The site on this Bacillota thioesterase posed a problem of mixed chemistry: a binder had to cover small nonpolar patches on the target's strands and helices while accommodating the acidic and basic side chains around them. The starting design was a 93-residue minibinder that met this surface with two helices. All structures here were computed, and every verdict on binding was a prediction drawn from a modeled interface rather than a measurement.

Target sequence: MDFTIKPNSQGEISEVVVLDNTAIKMGSGKSPVYATPALVALMENAAILACESQLPEGYNTVGIAINVKHLAATPIGLTVTAKATLVEQDRKKLSFKIEAFDDAGKVGEATHDRFIIESAPFLAKAEAKKDLKK

Starting binder sequence: SRQALIARIEEILVSLAVSREEAKALIEESKARIVVTAANVEEARKKGSGKELEEAEARARKAQNTLENDRFELALIEENITDLSQWKAQLEQ

Folding the sequences together gives this model.
């Protein structure tokens, strides 16, 4: 099956920095600023939004690599926005360039690879673990 | 129900078997592409143009990367088949 995603497809997502997504609360540091793990999740979500709506039913993507630079701190109350652009597709492998901004400017950048997968096997394996415990 | 879950796994295994054969075909296609791009590198080397050689080498590297990605897909499919088959067998006991 051929999975062609529109070249240069883009996705964008924002979130407000609150206590729950800070480094101190998420355990990735002691500062009450936007956590690097939260930024990583936001960036991955931006990439998902860039591509998954173009996939046939029964398919989604999994992240297989991400290289993130978290360049500036964002305090509680401000908004972080991630913008992902599909820069290459090689069969089922999708490669993204991602930038992130807060109200004052650029706060991060990443390269990210996702792989198109069938949804059903993944879900079945997860459910199987619950039944195997008995 | 356990029987319903077994039936669902069997449906998924049938679909994965099709995907496995498609992934194998893509690997053979990528292997063929590697042969072609290698020949193009040799042709460019004989012509002595540095720019043409660099371009041919880049295409050859891309063909190798595509084969690696195709192999990754097959490995993922085969892992899913193995895991689901083992789980189905346990449920059938």
């Amino acid at each position: 099956m051929d999975f062609t995603i529109k070249p240069n497809s883009q996705g964008e997502i924002s979130e407000v920095v609150v206590l729950d997504n800070t480094a101190i609360k998420m355990g990735s540091g002691k500062s009450p600023v936007y956590a690097t793990p939260a930024l990583v999740a936001l960036m991955e979500n931006a990439a998902i939004l860039a591509c998954e709506s173009q996939l046939p039913e029964g398919y989604n993507t999994v992240g297989i690599a991400i290289n993130v630079k978290h360049l500036a701190a964002t305090p509680i109350g401000l908004t972080v926005t991630a913008k992902a652009t599909l820069v290459e597709q090689d069969r089922k492998k999708l490669s993204f360039k991602i930038e992130a901004f807060d109200d004052a400017g650029k706060v991060g950048e990443a390269t990210h690879d996702r792989f198109i997968i069938e949804s059903a096997p993944f879900l079945a394996k997860a459910e199987a673990k619950k039944d195997l415990k008995k | 129900s356990r029987q319903a879950l077994i039936a669902r796994i069997e449906e998924i295994l049938v679909s994965l078997a099709v995907s496995r054969e498609e992934a194998k075909a893509l690997i053979e296609e990528s292997k063929a592409r590697i042969v072609v791009t290698a020949a193009n590198v040799e042709e460019a080397r004989k012509k002595g143009s540095g720019k043409e050689l660099e371009e041919a080498e880049a295409r050859a590297r891309k063909a190798q990367n595509t084969l690696e990605n195709d192999r990754f897909e097959l490995a993922l499919i085969e892992e899913n088949i193995t895991d689901l088959s083992q789980w189905k067998a346990q449920l059938e006991q």

## Mutant 1: F72K and L84I

The paired edits F72K and L84I, both in the binder's second helix, were predicted to be strongly deleterious. In the starting design, F72 lay against target strand residues I64 and F115, and L84 against target P121, A124 and K125. The mutant could not be placed reliably on the target. Putting a charge on a nonpolar patch was a plausible cause, but the β-branched isoleucine may also have fitted poorly. The starting design remained the running best.

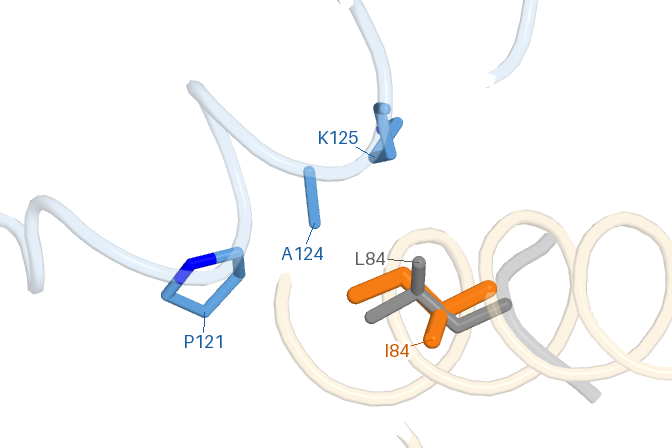
L84I near target P121, A124 and K125, with the mutant laid onto the earlier pose, the old side chain in gray, the new one in orange and target residues in blue. In every panel, a dashed line is a polar contact in that particular model; some don't hold up in repeat predictions, and the text doesn't count them.

## Mutant 2: L16Q

Predicted affinity rose with L16Q, in the first helix. Leucine had only rested against target P121, whereas glutamine kept that contact and added a hydrogen bond to target E118. Binder S15 gave up its own bond to E118, and binder L76 came to lie on target F115. An amide probably suited this boundary between a proline ring and a carboxylate. L16Q was carried into the running best.

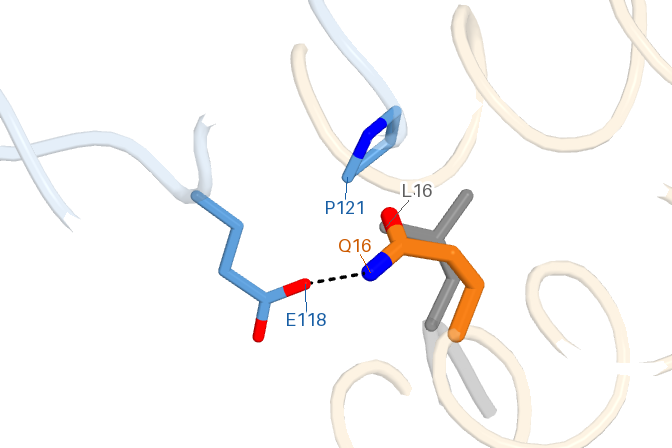
L16Q beside target E118 and P121.

## Mutant 3: Q86R

Q86R, late in the second helix, was predicted to be neutral. Neither glutamine nor arginine made a lasting contact with the target, so the added charge apparently had no partner there. The edit was not kept.

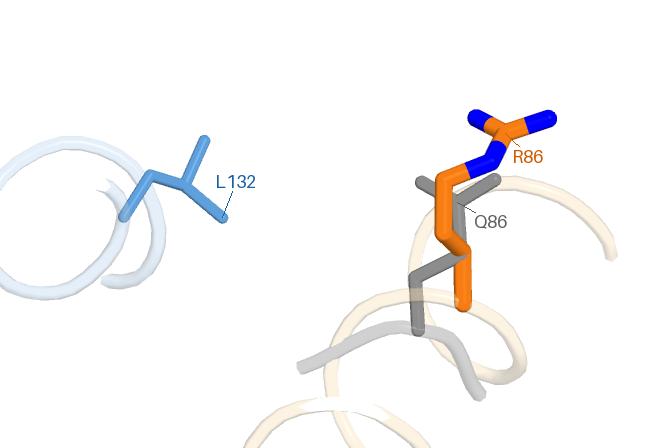
Q86R with target L132.

## Mutant 4: I12G

With I12G, predicted affinity fell sharply. This first-helix isoleucine had covered target A120 and P121, and without it no dependable binding arrangement emerged. Glycine has no side chain to fill that space and also tends to destabilize helices, so either effect could have been responsible. I12 stayed.

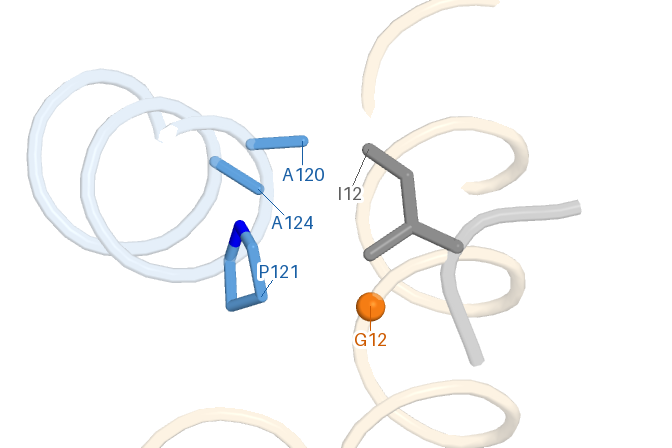
I12G near target A120, P121 and A124.

## Mutant 5: F72H and L84Y

Combining F72H with L84Y was predicted to be highly deleterious. In the running best, F72 covered target I64 and F115, and L84 touched target P121 and A124; the mutant's position was too uncertain to assign contacts. Histidine may have been too polar for the strand patch, or tyrosine too large for the space against the target helix. As in mutant 1, the two effects could not be separated, and both edits were dropped.

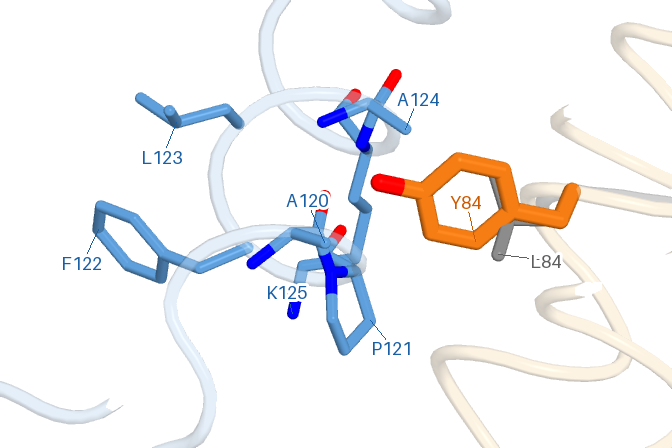
L84Y, laid onto the earlier pose, with target residues A120 through K125.

## Mutant 6: N80Q

N80Q left predicted affinity about where it was. The second-helix asparagine had touched target P121 and hydrogen-bonded to target K125, while the longer glutamine lay against both without the bond. Elsewhere, binder K62 gained a salt bridge to target E88, and binder L76 moved from target F115 to F122. Binder S19 lost a hydrogen bond to target E118, and binder D70 its packing against target R91. These exchanges seemed to cancel, and N80 was retained.

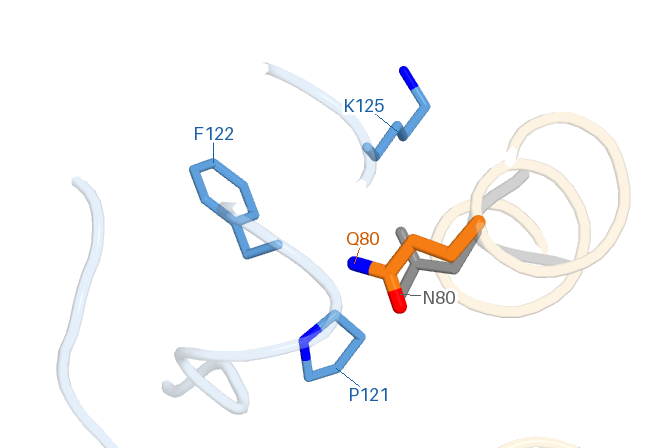
N80Q with target P121, F122 and K125.

## Mutant 7: R2T and N69T

Together, R2T and N69T were predicted to be beneficial. Position 2, at the start of the first helix, had no persistent target contact with either side chain. In the second helix, N69 had hydrogen-bonded to target D90 and leaned on target K93. Threonine kept the bond and packed instead against target D90, R91 and F115, while binder S19 and N80 lost hydrogen bonds to target E118 and K125, respectively.

Threonine's hydroxyl and methyl groups plausibly suited a spot where an acid adjoined an aromatic ring, although neither edit was tested alone. Both entered the running best.

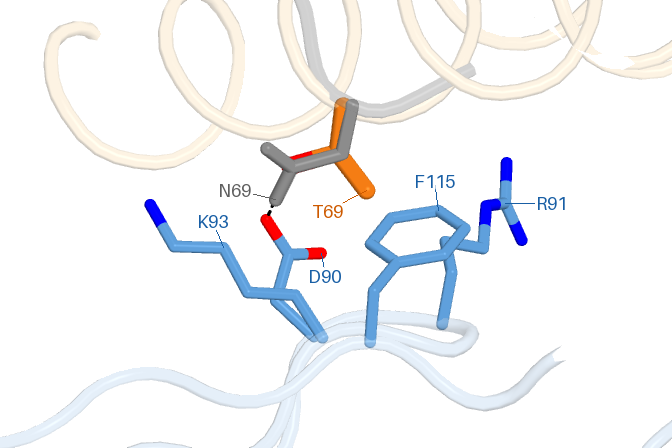
N69T among target D90, R91, K93 and F115.

## Mutant 8: R8Q and W87F

The prediction for R8Q with W87F was neutral. In the first helix, R8 had only grazed target A120, and glutamine found no stable partner. Near the end of the second helix, W87 had spanned target A124, E127, A128 and D131, with a hydrogen bond to D131. Phenylalanine, which cannot make that bond, settled against target K125, A128, K129 and L132.

Target K125 gained a hydrogen bond from binder N80 and traded binder E79 for D83 as its salt-bridge partner, while binder L84 regained target P121. This rearrangement may have offset the lost tryptophan contacts. Neither edit was kept.

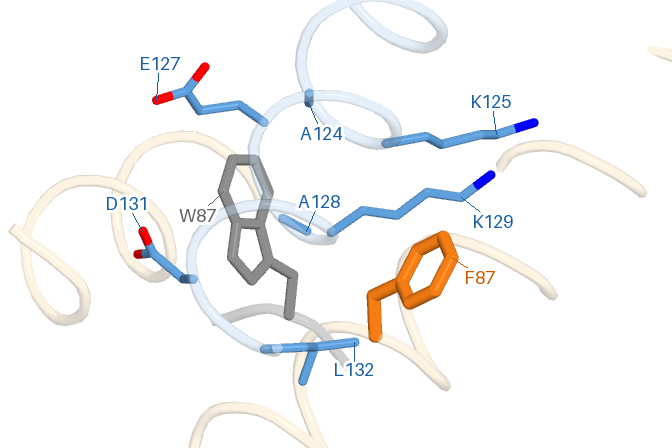
W87F along target A124, K125, E127, A128, K129, D131 and L132.

## Mutant 9: L26A and N80D

Predicted affinity fell steeply when L26A was paired with N80D. Beforehand, first-helix L26 had only brushed target R91, and N80 had rested on target P121; afterward, the model gave no trustworthy placement. Those modest contacts did not readily explain so large a loss. Burying a carboxylate against proline could have been costly, or the leucine could have supported the binder's own fold. The running best stood.

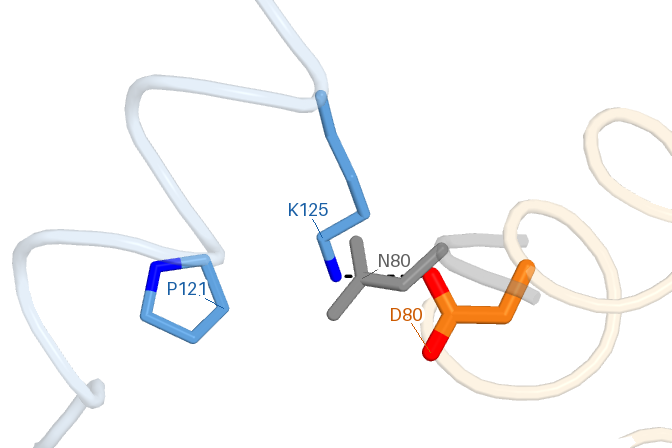
N80D near target P121 and K125.

## Mutant 10: K62L

The second-helix edit K62L was predicted to be strongly deleterious. In the running best, the lysine formed a salt bridge with target E88, which the uncharged leucine scarcely reached. Binder W87 also lost its contact with target E127. Removal of the charge pair was the most direct explanation, and K62 was retained.

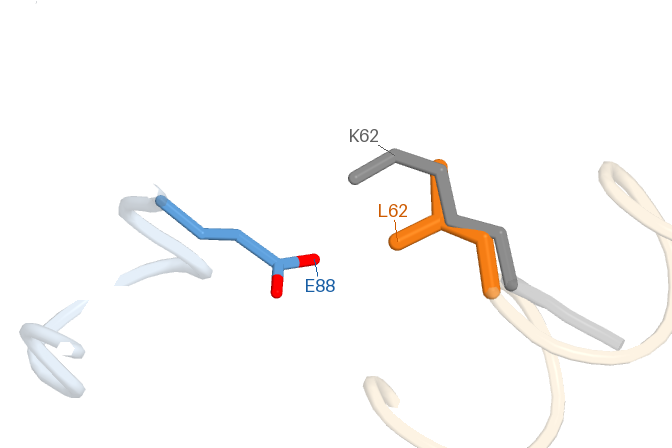
K62L opposite target E88.

## Mutant 11: W87L

W87L raised predicted affinity. Tryptophan's contacts with target A124, E127, A128 and D131, including its hydrogen bond, gave way to a smaller leucine footprint on target K125 and A128. The first helix took over some of the vacated surface: binder T2 hydrogen-bonded to target D131, and binder L5 met target E127 and A128. Binder T66 stopped packing against target D90, and binder E79 lost its salt bridge to target K125.

The smaller side chain probably let both binder helices approach the target helix. W87L joined the running best.

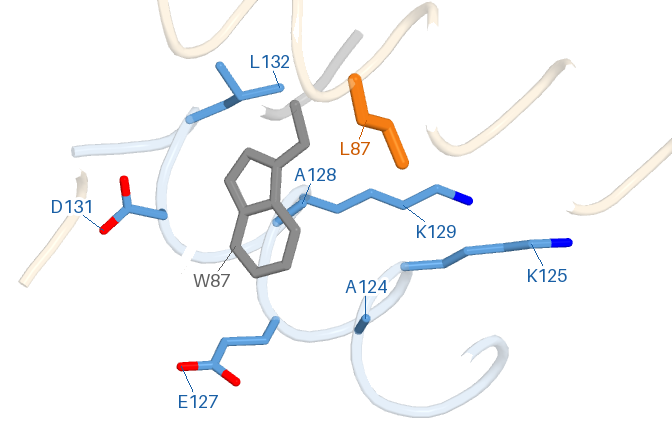
W87L with target A124, K125, E127, A128, K129, D131 and L132.

## Mutant 12: T66N and L87Y

A large fall in predicted affinity followed T66N and L87Y. Second-helix T66 had hydrogen-bonded to target D90 and lain against target R91, whereas asparagine made only a backbone hydrogen bond with R91. Tyrosine kept leucine's contacts with target K125 and A128 and added K129 and L132.

Meanwhile, target R91 lost its salt bridge with binder E29, its hydrogen bond with binder S30 and its packing with binder T69. Disruption around that loop arginine seemed the likelier cause, though a cost from tyrosine could not be excluded. Both edits were discarded.

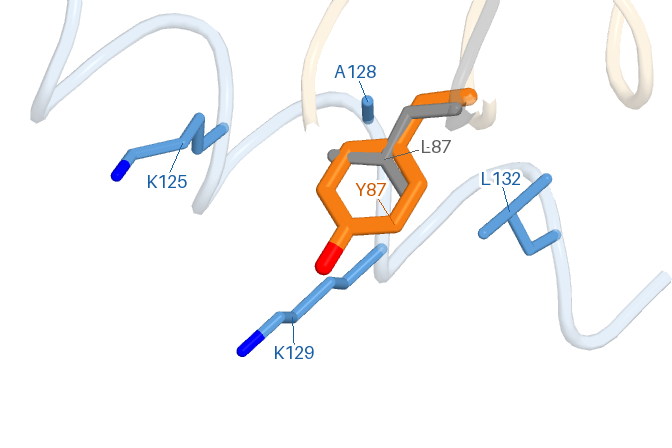
L87Y against target K125, A128, K129 and L132.

## Mutant 13: T66W

On its own, T66W was predicted to be deleterious. Tryptophan lay across target D90 and R91 and made a backbone hydrogen bond with R91, but threonine's bond to D90 was gone. Binder E29, S30 and T69 again lost their contacts with target R91. The same losses with two different replacements suggested that the compact threonine helped seat this loop against both helices. T66 stayed.

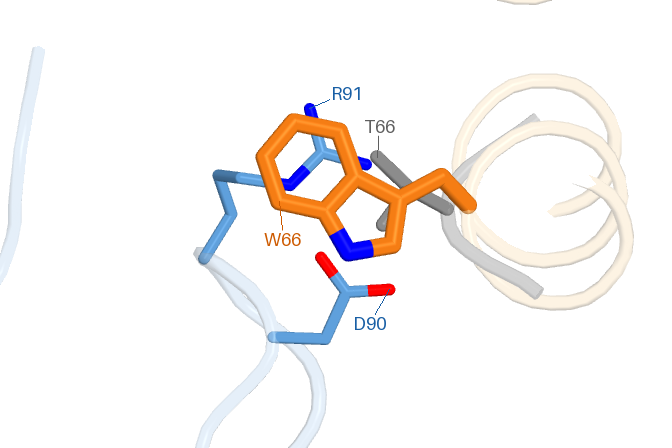
T66W beside target D90 and R91.

## Mutant 14: E28Q

Predicted affinity was essentially unchanged by E28Q. This first-helix position did not engage the target consistently as either an acid or an amide, so its charge appeared to matter little to the interface. The edit was not carried forward.

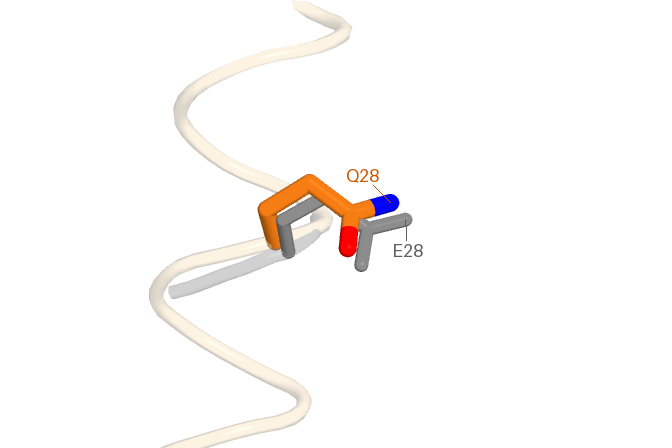
E28Q, with no target residue close enough to be drawn.

## Mutant 15: T69W

T69W lowered predicted affinity. Threonine had hydrogen-bonded to target D90 while touching target D90, R91 and F115. Tryptophan kept F115 and reached target I64 and K93, but left D90 and R91. Binder T66 shifted its packing from target R91 to D90, and binder L26 moved against R91. The extra coverage of the strands apparently did not repay the lost polar fit, and T69 was kept.

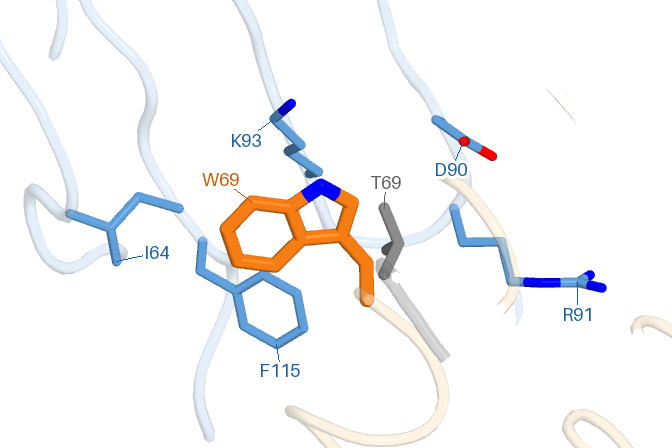
T69W among target I64, D90, R91, K93 and F115.

## Mutant 16: T69D

T69D was predicted to be deleterious. Aspartate packed against target K93 and formed a salt bridge with it, but also put a negative charge close to target D90, threonine's former hydrogen-bond partner. Threonine's packing was lost, as was that of binder T66 against target R91. Repulsion and poorer packing probably outweighed the new ion pair, so the running best was unchanged.

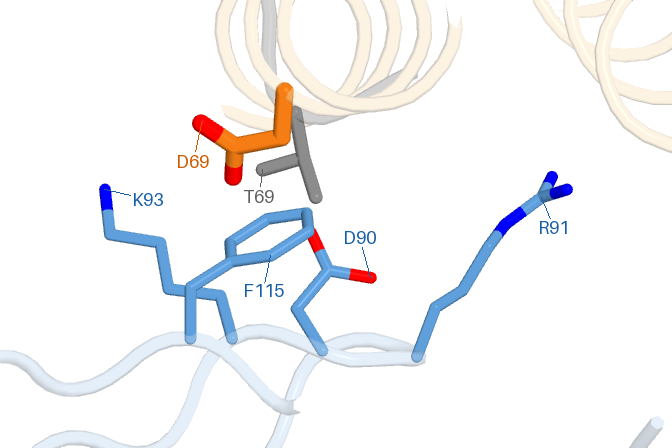
T69D with target D90, R91, K93 and F115.

## Mutant 17: L26F

L26F came out neutral in the prediction. Where leucine had skimmed target R91, the larger ring made fuller contact. Binder T66 regained packing against target D90, and binder K62 recovered its salt bridge to target E88, which was absent from the model of the running best. The contacts did not explain why these additions brought no gain. L26 remained.

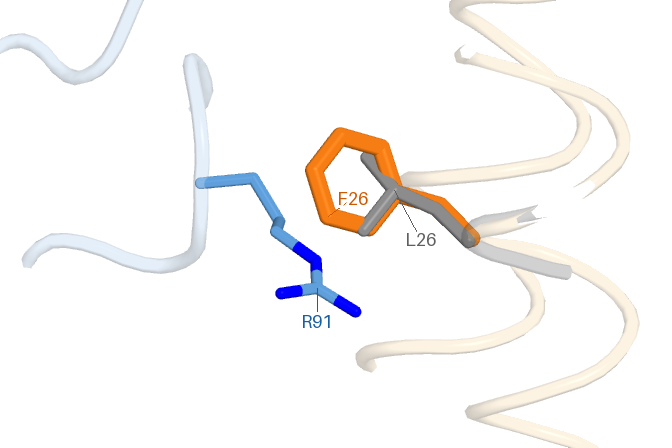
L26F next to target R91.

## Mutant 18: D70W

Predicted affinity fell markedly with D70W. The second-helix aspartate had formed a salt bridge with target R91, and the mutant had no reliable bound arrangement. Tryptophan removed the complementary charge and added considerable bulk beside the loop, either of which could have disrupted the fit. D70 was retained.

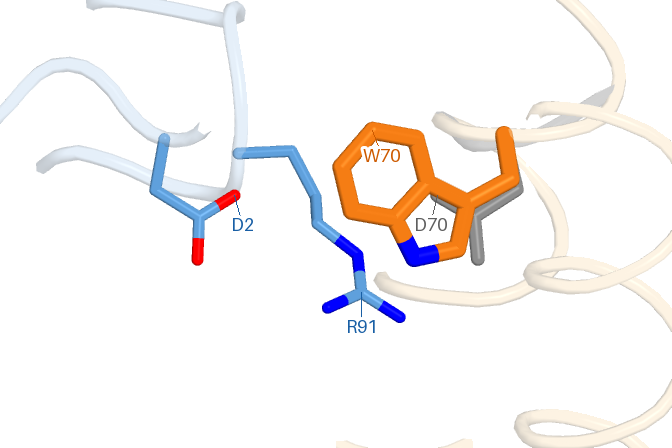
D70W, laid onto the earlier pose, with target D2 and R91.

## Mutant 19: E29A

The first-helix edit E29A was predicted to be neutral. Glutamate's salt bridge with target R91 disappeared, and alanine supplied no lasting contact in its place. That bridge may have been dispensable because binder D70 already paired with the same arginine. The edit was not adopted.

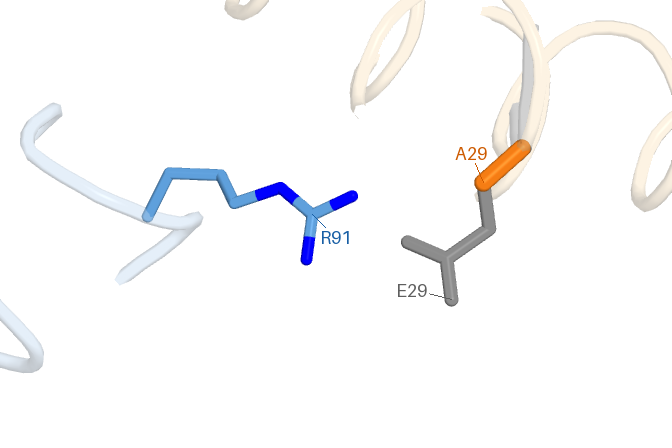
E29A near target R91.

## The final design

The best design overall was mutant 11, which carried R2T, L16Q, N69T and W87L. Its predicted affinity was far above that of the starting design, and its interface was modeled with confidence.

Final binder sequence: STQALIARIEEILVSQAVSREEAKALIEESKARIVVTAANVEEARKKGSGKELEEAEARARKAQNTLETDRFELALIEENITDLSQLKAQLEQ

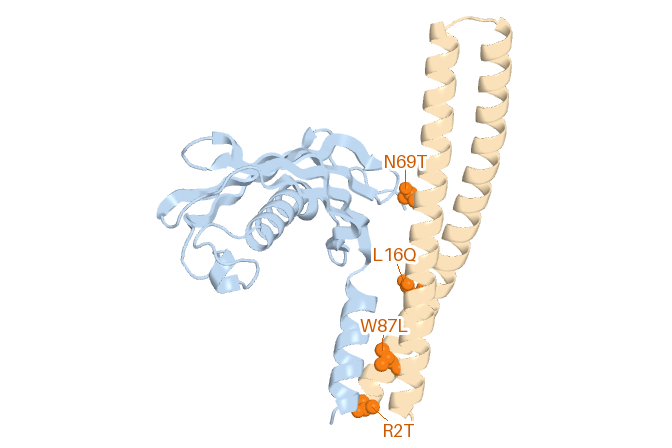
The final complex, with the target in pale blue, the binder in pale orange and side chains that differ from the start as orange spheres.

## What the target wanted

The predictions favored nonpolar side chains at three binder positions: I12 on target A120 and P121, F72 on target I64 and F115, and L84 on target P121, A124 and K125. Glycine at 12 was very costly, as were both paired replacements at 72 and 84, whose separate contributions remained unknown. At binder position 16, glutamine was favored over leucine, probably because it also bonded to target E118. At 87, leucine was favored over tryptophan, apparently leaving room for the first helix; neither mutant with another aromatic residue there brought a gain.

Around target D90 and R91, the predictions favored compact polar binder residues: threonines at 66 and 69 to hydrogen-bond with D90, and aspartate at 70 to pair with R91. They also favored lysine over leucine at binder position 62, near target E88, although that salt bridge did not appear in the final model. Binder positions 28, 29 and 86 tolerated the edits tried. The clearest things to avoid near the loop were tryptophan at binder positions 66, 69 or 70, and an acid at 69 facing target D90.